# Mutations in a minibinder modelled against an AraC family transcriptional regulator

The starting design was a 70-residue helical minibinder, modelled against an AraC family transcriptional regulator from Comamonadaceae. Every structure was a prediction, and each effect came from a computed assessment of the interface rather than from measurement.

Target sequence: MAFLEDGSWSPEDARQFYELIGTGSAETDLVMMIESKGSPVEGELERVFDDGKARLNIGGYYWSVQVPESSAQNQVVPNNLVVARRSDAATATLASLLRAQEKDLKVIISAFKAGGDPQSPEAQSTFEISLENARICRLVLNSGGHWGVPSELVSISYRTVKIKSAPQKTSGARGAVRECQFTRV

Starting binder sequence: DDDDEDDDDRKRMLLFILLEIMIMIMEQNGYSDESIQELQDRYQYDPGDDIDEMLAEGEDELDELMERFQ

Predicted starting complex, target first:
């Protein structure tokens, strides 16, 4: 059983995913907002965000896009996004969204500097990945042993993914936002 | 009491991911269910185990598997 999604993941991709999560630093908090019909999924994160919407803690994510082979059709293939996180109060809600095959989820993944107070403008994210018309398509739970709280992998399919990045100025102001999006068939 | 709790969570998550990757490679290459079970037993984390040592051993084992089947 491929642990993350379809057969597009190689062992090298999975190894890189492992390394990326392992280099996660105390300087950066990764959070995910999942919204179903205007209602964000609530978990155990107590941090308050500018838009007033609840977020979930995540340990890391992996997303890739490729042009397969020598594509004469210029077909760009964005893959599902995978999230690794510790199971918490939100897990049952995520499982219910998967069971219902709820489409049109909105997902926003942001990185914030750790130790900064969210009330500070300096805590604003300068990098963001968002998914539209998203659906949870795989949920893997594994305790890994006798430890009581499992970890989970959440695979998310979508129609549209948007990447936003902006420079942060010395003054703390965010520079111009640049955006790219990919749409799946 | 709550120092490094996030760090422990991350390390448990890393061990989980590491194990799942090794299982994926072993299944792709026809390893027996018994061999996979032995791997799972070796990397079960219990309180009191040295998680850093388990991660280091798992990383080495994963790298050997990848080299063998690349």
């Amino acid at each position: 059983m491929a642990f993350l999604e379809d057969g597009s993941w190689s062992p090298e991709d999975a190894r890189q995913f492992y390394e990326l999560i392992g280099t996660g630093s105390a300087e950066t908090d990764l959070v995910m907002m999942i919204e179903s019909k205007g209602s964000p999924v609530e978990g155990e994160l107590e941090r308050v965000f500018d838009d007033g919407k609840a977020r979930l803690n995540i340990g890391g994510y992996y997303w890739s896009v490729q042009v397969p082979e020598s594509s004469a059709q210029n077909q760009v293939v964005p893959n599902n996004l995978v999230v690794a996180r510790r199971s918490d109060a939100a897990t049952a809600t995520l499982a219910s969204l998967l069971r219902a095959q709820e489409k049109d989820l909105k997902v926003i993944i942001s990185a914030f500097k750790a130790g900064g107070d969210p009330q500070s403008p300096e805590a604003q994210s300068t990098f963001e990945i968002s998914l539209e018309n998203a659906r949870i398509c795989r949920l893997v739970l594994n305790s890994g042993g006798h430890w009581g709280v499992p970890s989970e992998l959440v695979s998310i399919s979508y129609r549209t993914v948007k990447i936003k990045s902006a420079p942060q100025k010395t003054s703390g102001a965010r520079g111009a936002v640049r955006e790219c999006q990919f749409t799946r068939v | 009491d709550d120092d490094d709790e996030d760090d422990d969570d991350r390390k448990r998550m890393l061990l989980f991911i590491l194990l799942e990757i090794m299982i994926m490679i072993m299944e792709q290459n026809g390893y027996s269910d018994e061999s996979i079970q032995e791997l799972q037993d070796r990397y079960q984390y219990d309180p009191g185990d040295d998680i850093d040592e388990m991660l280091a051993e798992g990383e080495d084992e994963l790298d050997e598997l990848m080299e063998r089947f690349q």

The binder's first helix supplied most of the interface. Leu14, Ile17 and Leu18 gathered around Tyr18 on a target helix, while Met13 and Phe16 lay against target strands. Asp9 formed a salt bridge with target Arg86, and Glu20 a hydrogen bond with target Asn142. From the binder's third helix, Glu59 hydrogen-bonded to target Tyr18, and Leu62, Asp63 and Met66 met target Arg15.

Each candidate was made from, and compared with, the best design so far, termed the parent sequence. Residues belong to the binder unless assigned to the target.

## Leu14 to Pro and Phe16 to Tyr

These two mutations lowered predicted affinity. Leu14 had rested against target Tyr18, Ile21 and Gly22, and Phe16 against target Asn142 and Ser151 to Leu153, but the candidate could not be placed reliably. Proline lacks the backbone hydrogen that a helix needs and may have distorted the first helix, although the added tyrosine hydroxyl could also have mattered.

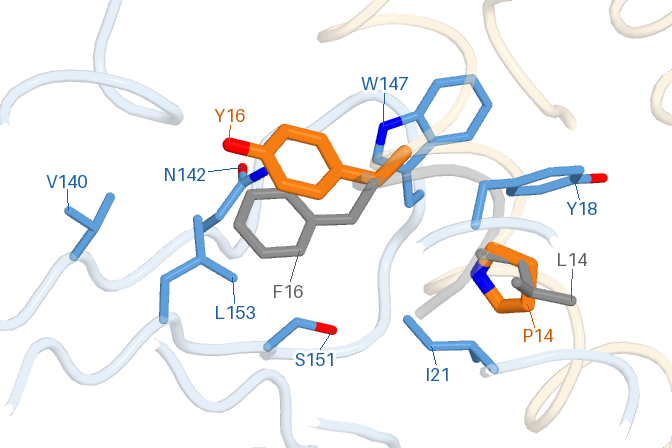
Leu14 to Pro and Phe16 to Tyr, with old side chains gray, new ones orange, and target residues, including Tyr18, Ile21 and Leu153, blue. Each close-up shows one of several predicted models, with close polar atoms joined by dashes; only those that persist from model to model count as bonds in the text.

## Met13 to Leu and Met66 to Leu

With leucine replacing both methionines, the candidate scored level with the parent sequence, which was retained. Leu13 occupied the same patch of target Gly59, Ala84 and Arg85. Leu66 kept target Pro11 and Arg15 but lost target Glu12. Both sites appeared to accept another hydrophobic side chain of similar size.

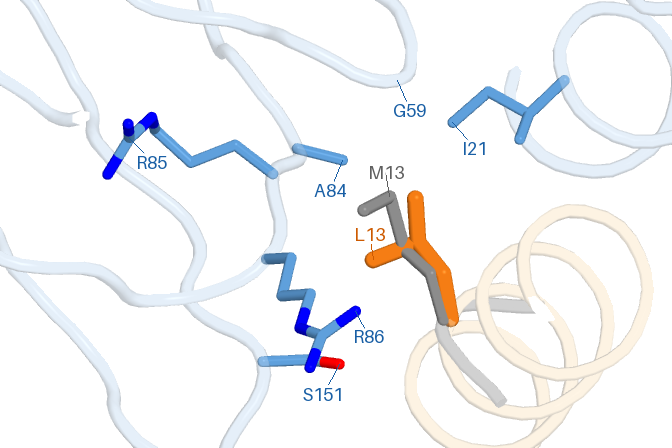
Met13 to Leu beside target Gly59, Ala84 and Arg85.

## Ile17 to Met, Glu20 to Lys and Leu55 to Phe

Predicted binding was far weaker with this combination, and no dependable complex emerged. Ile17 had nestled among target Phe17, Tyr18 and Ile21, Glu20 had bonded to target Asn142, and Leu55 had grazed target Tyr18. Reshaped hydrophobic packing or the charge reversal at position 20 could each have been responsible.

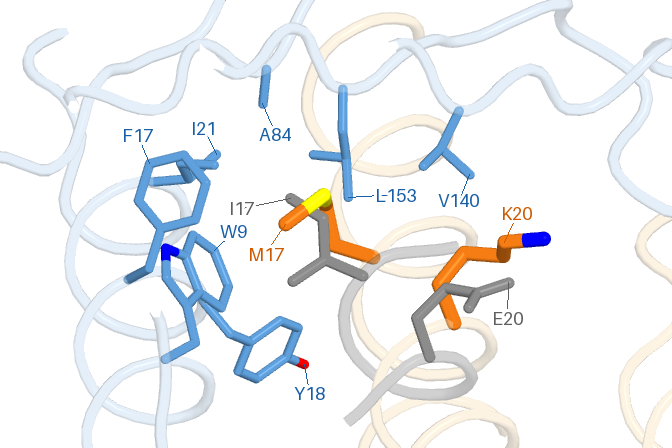
Ile17 to Met and Glu20 to Lys with target Phe17, Tyr18, Ile21 and Val140.

## Arg12 to Gln and Leu18 to Phe

The predicted effect of this pair was neutral, and it was not adopted. Position 12 traded a glancing contact with target Ser151 for equally faint ones with target Gly148 and Val149. Phe18 met target Tyr18 as leucine had, suggesting room for a ring. A new hydrogen bond from Asp46 to the backbone of target His146 brought no net gain.

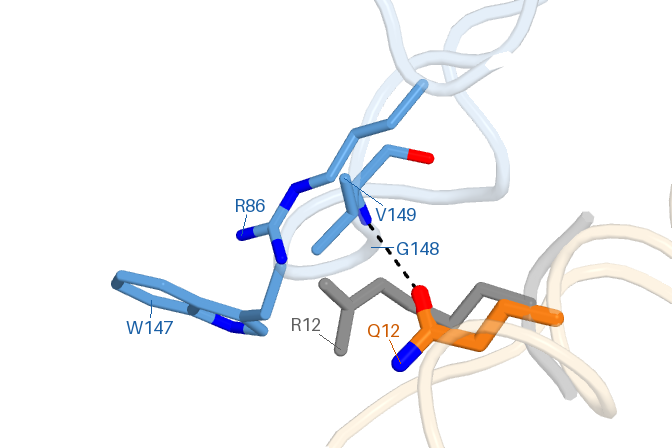
Arg12 to Gln near target Trp147, Gly148 and Val149.

## Leu18 to Val and Glu59 to His

This candidate scored below the parent sequence, and its position on the target was uncertain. Both original residues had touched target Tyr18, with Glu59 adding a hydrogen bond. Valine is shorter than leucine and less suited to helices, and histidine lacks glutamate's carboxylate, so either may have loosened the hold on that tyrosine.

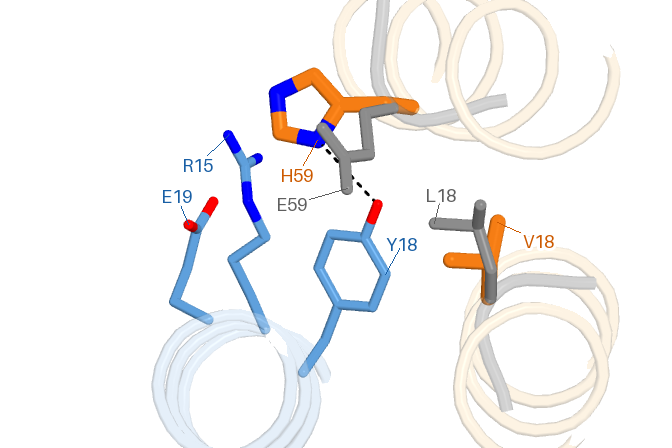
Leu18 to Val and Glu59 to His around target Arg15, Tyr18 and Glu19.

## Asp9 to His, Phe16 to Ala and Met66 to Gln

Together, these mutations were predicted to weaken binding. They removed the charge paired with target Arg86, the ring covering target Ser151 to Leu153, and a nonpolar contact with target Pro11. The model settled on no convincing arrangement, and the three possible costs could not be separated.

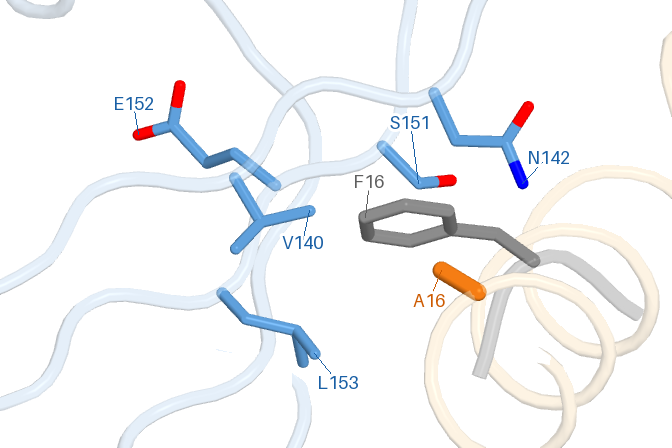
Phe16 to Ala against target Asn142, Ser151, Glu152 and Leu153.

## Glu20 to Pro and Asp63 to Leu

Replacing these two acidic residues had a strongly negative predicted effect, leaving the binding mode unresolved. Glu20 had hydrogen-bonded to target Asn142, and Asp63 had formed a salt bridge with target Arg15. Neither new side chain could make such bonds, and proline may also have kinked the first helix.

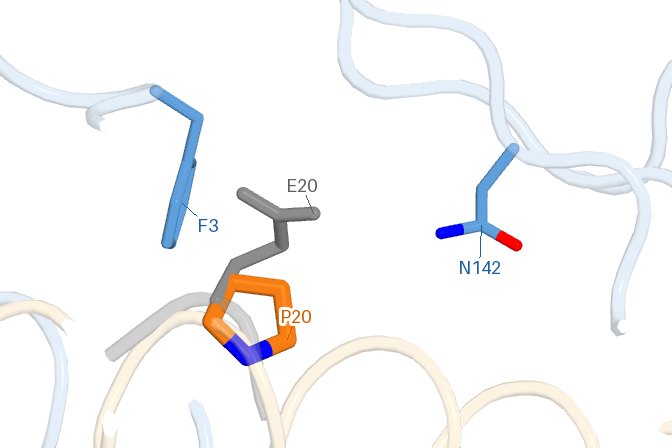
Glu20 to Pro with target Phe3 and Asn142.

## Leu55 to Phe and Met66 to Asp

Predicted affinity was lower after these third-helix mutations, and no trustworthy placement was found. Leu55 had only skimmed target Tyr18, whereas Met66 had covered target Pro11, Glu12 and Arg15. A short aspartate might have lost that packing and repelled target Glu12, though crowding by Phe55 remained possible.

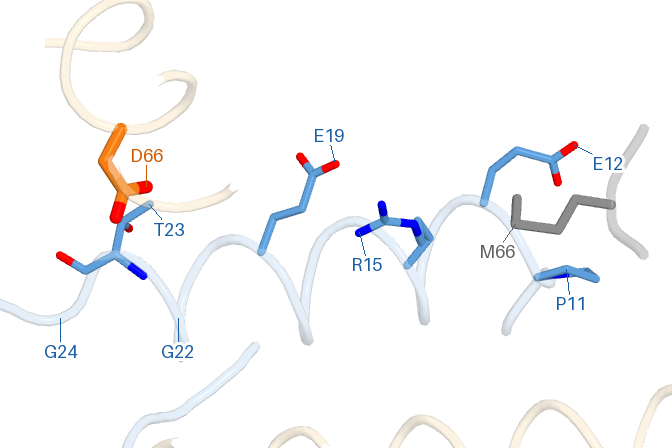
Met66 to Asp, laid onto the earlier design's pose, near target Pro11, Glu12 and Arg15.

## Met13 to Leu and Leu14 to Met

Swapping these neighbours was predicted to strengthen binding, and the candidate became the parent sequence. Leu13 still met target Gly59, Ala84 and Arg85, and Met14 still met target Tyr18, Ile21 and Gly22. The gains lay elsewhere: Arg10 reached target Ile21, and Glu20 settled against target Val140 and Leu153, suggesting a subtly reseated helix. Leu13 had already appeared in a neutral candidate, which hinted at a role for the flexible Met14, but neither mutation was tested alone.

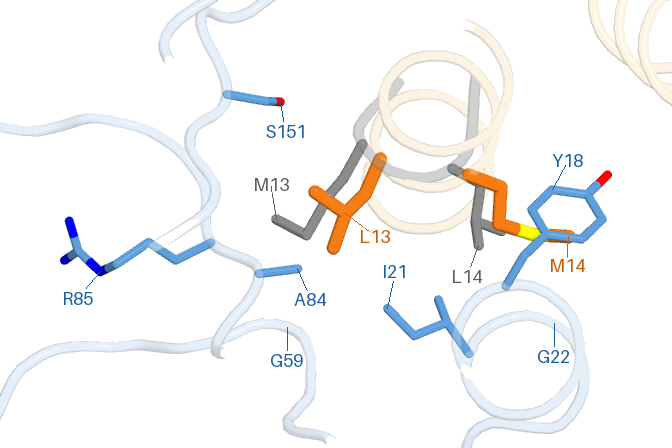
Met13 to Leu and Leu14 to Met with target Tyr18, Ile21, Gly59 and Ala84.

## Arg10 to Val and Gln28 to Trp

The pair scored below the new parent sequence. Val10 kept only a trace of the contact between Arg10 and target Ile21. Gln28 had hardly reached target Pro11, and Trp28 leaned on target Leu4 instead. That peripheral gain may not have offset the loss of arginine's long side chain.

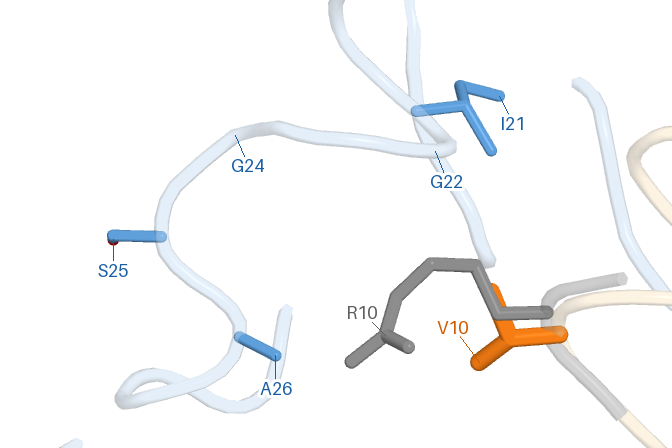
Arg10 to Val beside target Ile21, Gly22 and Gly24.

## Ile17 to Trp, Asp63 to Ser and Gln70 to Asn

These mutations gave much lower predicted affinity and no reliable complex. Tryptophan was plausibly too large for the space Ile17 filled against target Phe17 and Tyr18, and serine could not preserve the salt bridge to target Arg15. The terminal Gln70 had merely brushed target Glu12 and probably mattered less.

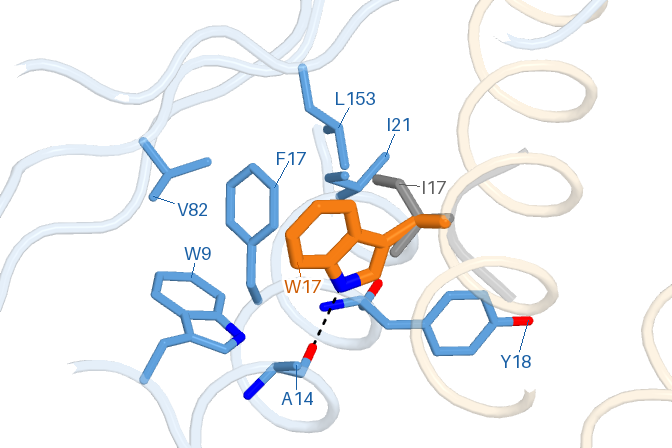
Ile17 to Trp among target Ala14, Phe17, Tyr18 and Ile21.

## Asp9 to Gln, Met14 to Tyr and Gln28 to Asp

The candidate scored far below the parent sequence. At position 9, the salt bridge to target Arg86 became a hydrogen bond. Tyr14 kept methionine's partners and bonded to the backbone of target Ile21, but Arg10 lost its contact with that residue. Position 28 shifted from the edge of target Pro11 to target Phe3. Lost charge pairing and a bulkier residue 14 may have contributed, although the contacts did not fully explain so large a drop.

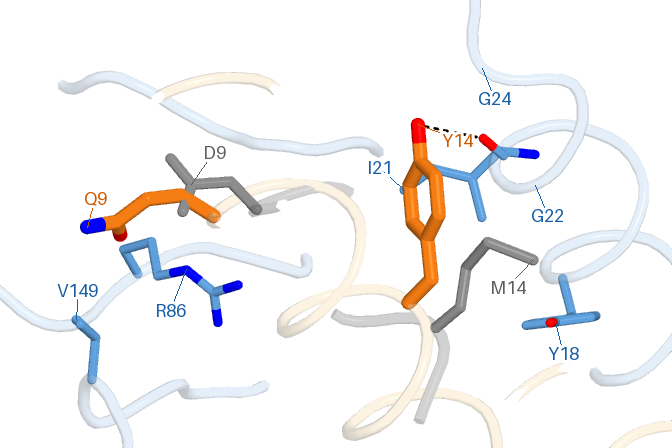
Met14 to Tyr and Asp9 to Gln with target Tyr18, Ile21 and Arg86.

## Leu13 to Met, Glu20 to Gly and Asp63 to Leu

Predicted binding was much weaker for this set, and the binder's placement was doubtful. Methionine had already fitted against target Ala84 in the starting design, so the other mutations seemed likelier causes. Glycine removed the side chain lying on target Val140 and Leu153 and tends to destabilize helices, while Leu63 offered target Arg15 no opposite charge.

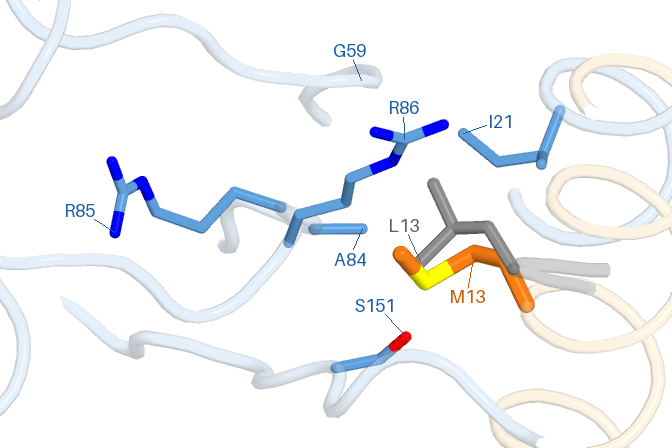
Leu13 to Met near target Gly59, Ala84 and Arg85.

## Phe16 to Leu and Met66 to Phe

Predicted affinity was higher with these mutations, and both entered the parent sequence. Leu16 retained target Asn142 and Ser151 to Leu153, so that site evidently needed no aromatic ring. Met66 had by then packed only against target Glu12, whereas Phe66 lay on target Pro11 and Arg15, both suitable partners for a flat ring. Elsewhere, Glu20 gained a salt bridge with target Arg138, Arg12 bonded to the backbone of target Val149, and Tyr45 made a backbone-to-backbone hydrogen bond with target Gly145. Neither mutation could be credited alone.

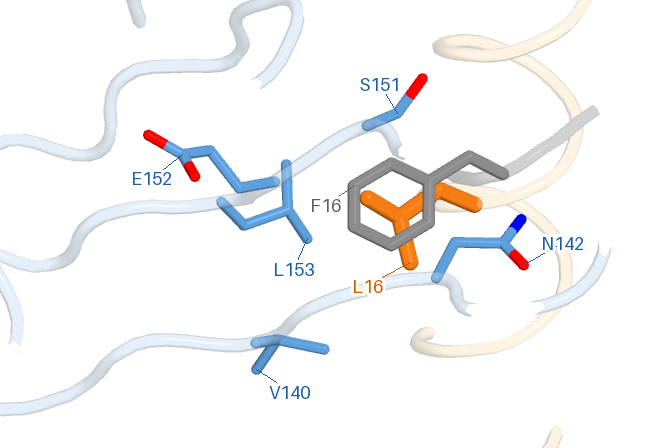
Phe16 to Leu against target Asn142, Ser151, Glu152 and Leu153.

## Met24 to Tyr, Glu27 to Trp and Asp63 to Glu

The combined predicted effect was negative. Met24 had touched target Phe3, Ser10 and Pro11, while Tyr24 touched target Leu4, Glu5 and Pro11. Position 27, previously without a stable partner, also reached target Glu5, and Glu63 preserved the salt bridge to target Arg15. However, Ile21 and Ile25 both lost target Pro11, suggesting that the large rings disturbed neighbouring packing.

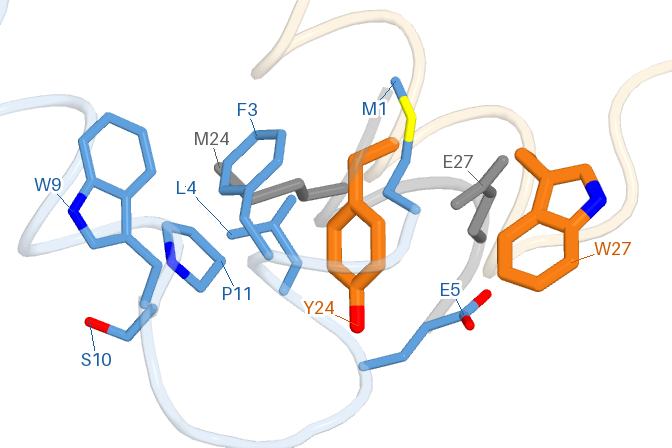
Met24 to Tyr and Glu27 to Trp near target Phe3, Leu4, Glu5 and Pro11.

## Arg12 to Asn, Ile21 to Ala and Asp46 to Tyr

This candidate scored above the parent sequence and replaced it. Arg12 had contacted target Val149 and bonded to its backbone; the shorter Asn12 did the same with target Gly145, its amide suiting an exposed loop. Ala21 gave up most of isoleucine's packing on target Pro11, Ala14 and Arg15, and position 46 lost its faint contact with target Gly144 and His146.

Elsewhere, Asp8 gained target His146, Leu13 gained target Ile21 and Gln28 gained target Pro11, while the Tyr45 backbone bond disappeared. Smaller side chains may have let the first helix settle differently, but individual contributions were unresolved.

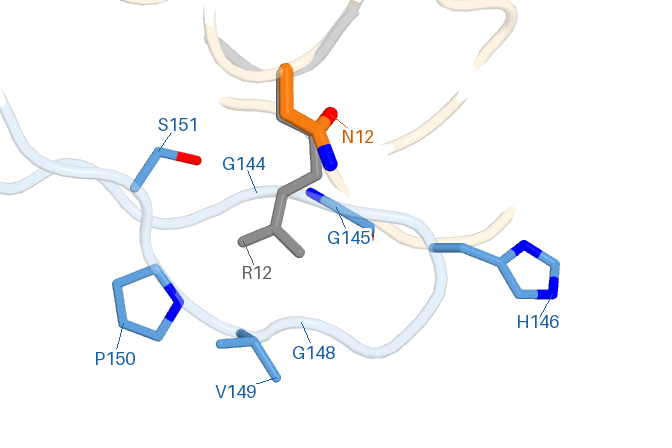
Arg12 to Asn beside target Gly145, His146 and Val149.

## Gln44 to Ser and Pro47 to Glu

These loop mutations left predicted affinity essentially unchanged and were not kept. The hydrogen bond from Gln44 to target Ser143 gave way to light contacts nearby, and position 47 stayed at the fringe of target His146. Tyr46 gained a backbone bond to target His146 and Met54 reached target Trp147, perhaps balancing packing lost by Asp8, Asn12 and Leu13.

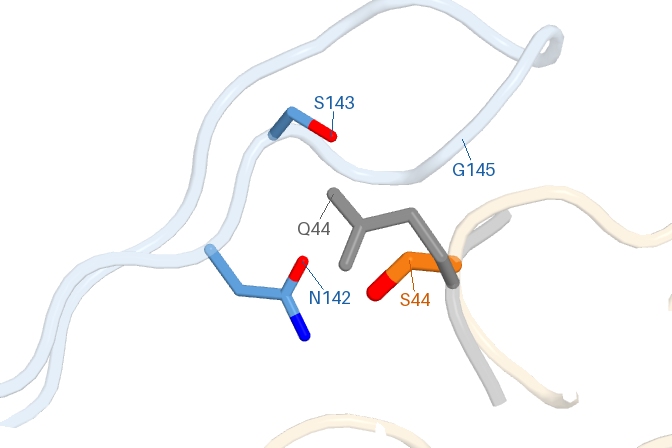
Gln44 to Ser with target Asn142, Ser143 and Gly145.

## Asp9 to Glu, Ile25 to Tyr and Gln44 to Tyr

Weaker predicted binding followed these mutations. Glu9 kept the salt bridge to target Arg86, and Tyr25 stayed on target Pro11. Tyr44 exchanged the hydrogen bond with target Ser143 for packing on target Asn142, while Asp8, Asn12 and Tyr45 lost packing against target Gly145 or His146. The added bulk may have disrupted the fit around that target loop.

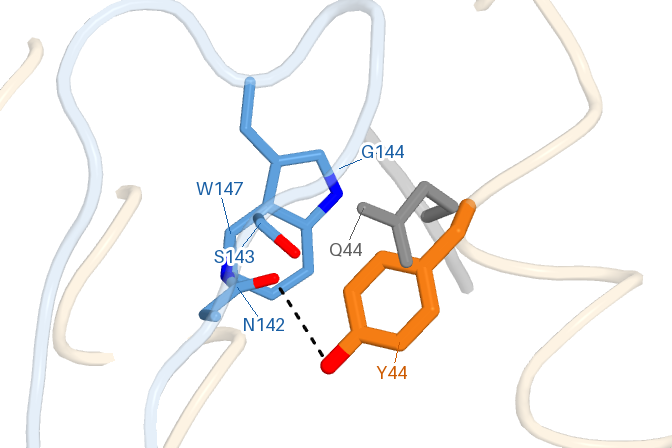
Gln44 to Tyr near target Asn142, Ser143 and Trp147.

## The final design and what the predictions favored

The best design carried Arg12 to Asn, Met13 to Leu, Leu14 to Met, Phe16 to Leu, Ile21 to Ala, Asp46 to Tyr and Met66 to Phe. Its predicted binding was far stronger than that of the starting design, and its interface was modelled with confidence.

Final binder sequence: DDDDEDDDDRKNLMLLILLEAMIMIMEQNGYSDESIQELQDRYQYYPGDDIDEMLAEGEDELDELFERFQ

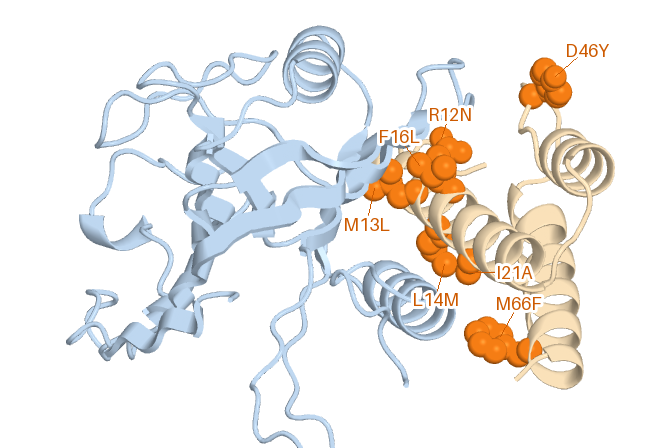
The final complex, with the target pale blue, the binder pale orange and side chains that differ from the start as orange spheres.

The predictions favored a first helix with medium-sized hydrophobic side chains: Leu13 and Leu16 on the target strands, and Met14, Ile17 and Leu18 around target Tyr18. Alanine sufficed at position 21. Position 66 suited a hydrophobic residue, ultimately phenylalanine, over target Pro11 and Arg15. Around this core, acidic residues were favored, with Asp9, Glu20 and Asp63 paired to target Arg86, Arg138 and Arg15, respectively, and Glu59 bonded to target Tyr18. The long Arg10 lay along target Ile21, and Asn12 bonded to the target's loop backbone.

Because mutations always came in groups, the cautions remained inferences. The predictions disfavored candidates that put proline or glycine in the first helix, removed those acidic residues, made position 66 polar, or placed large aromatic rings at positions 14 and 17 or toward the end of the first helix.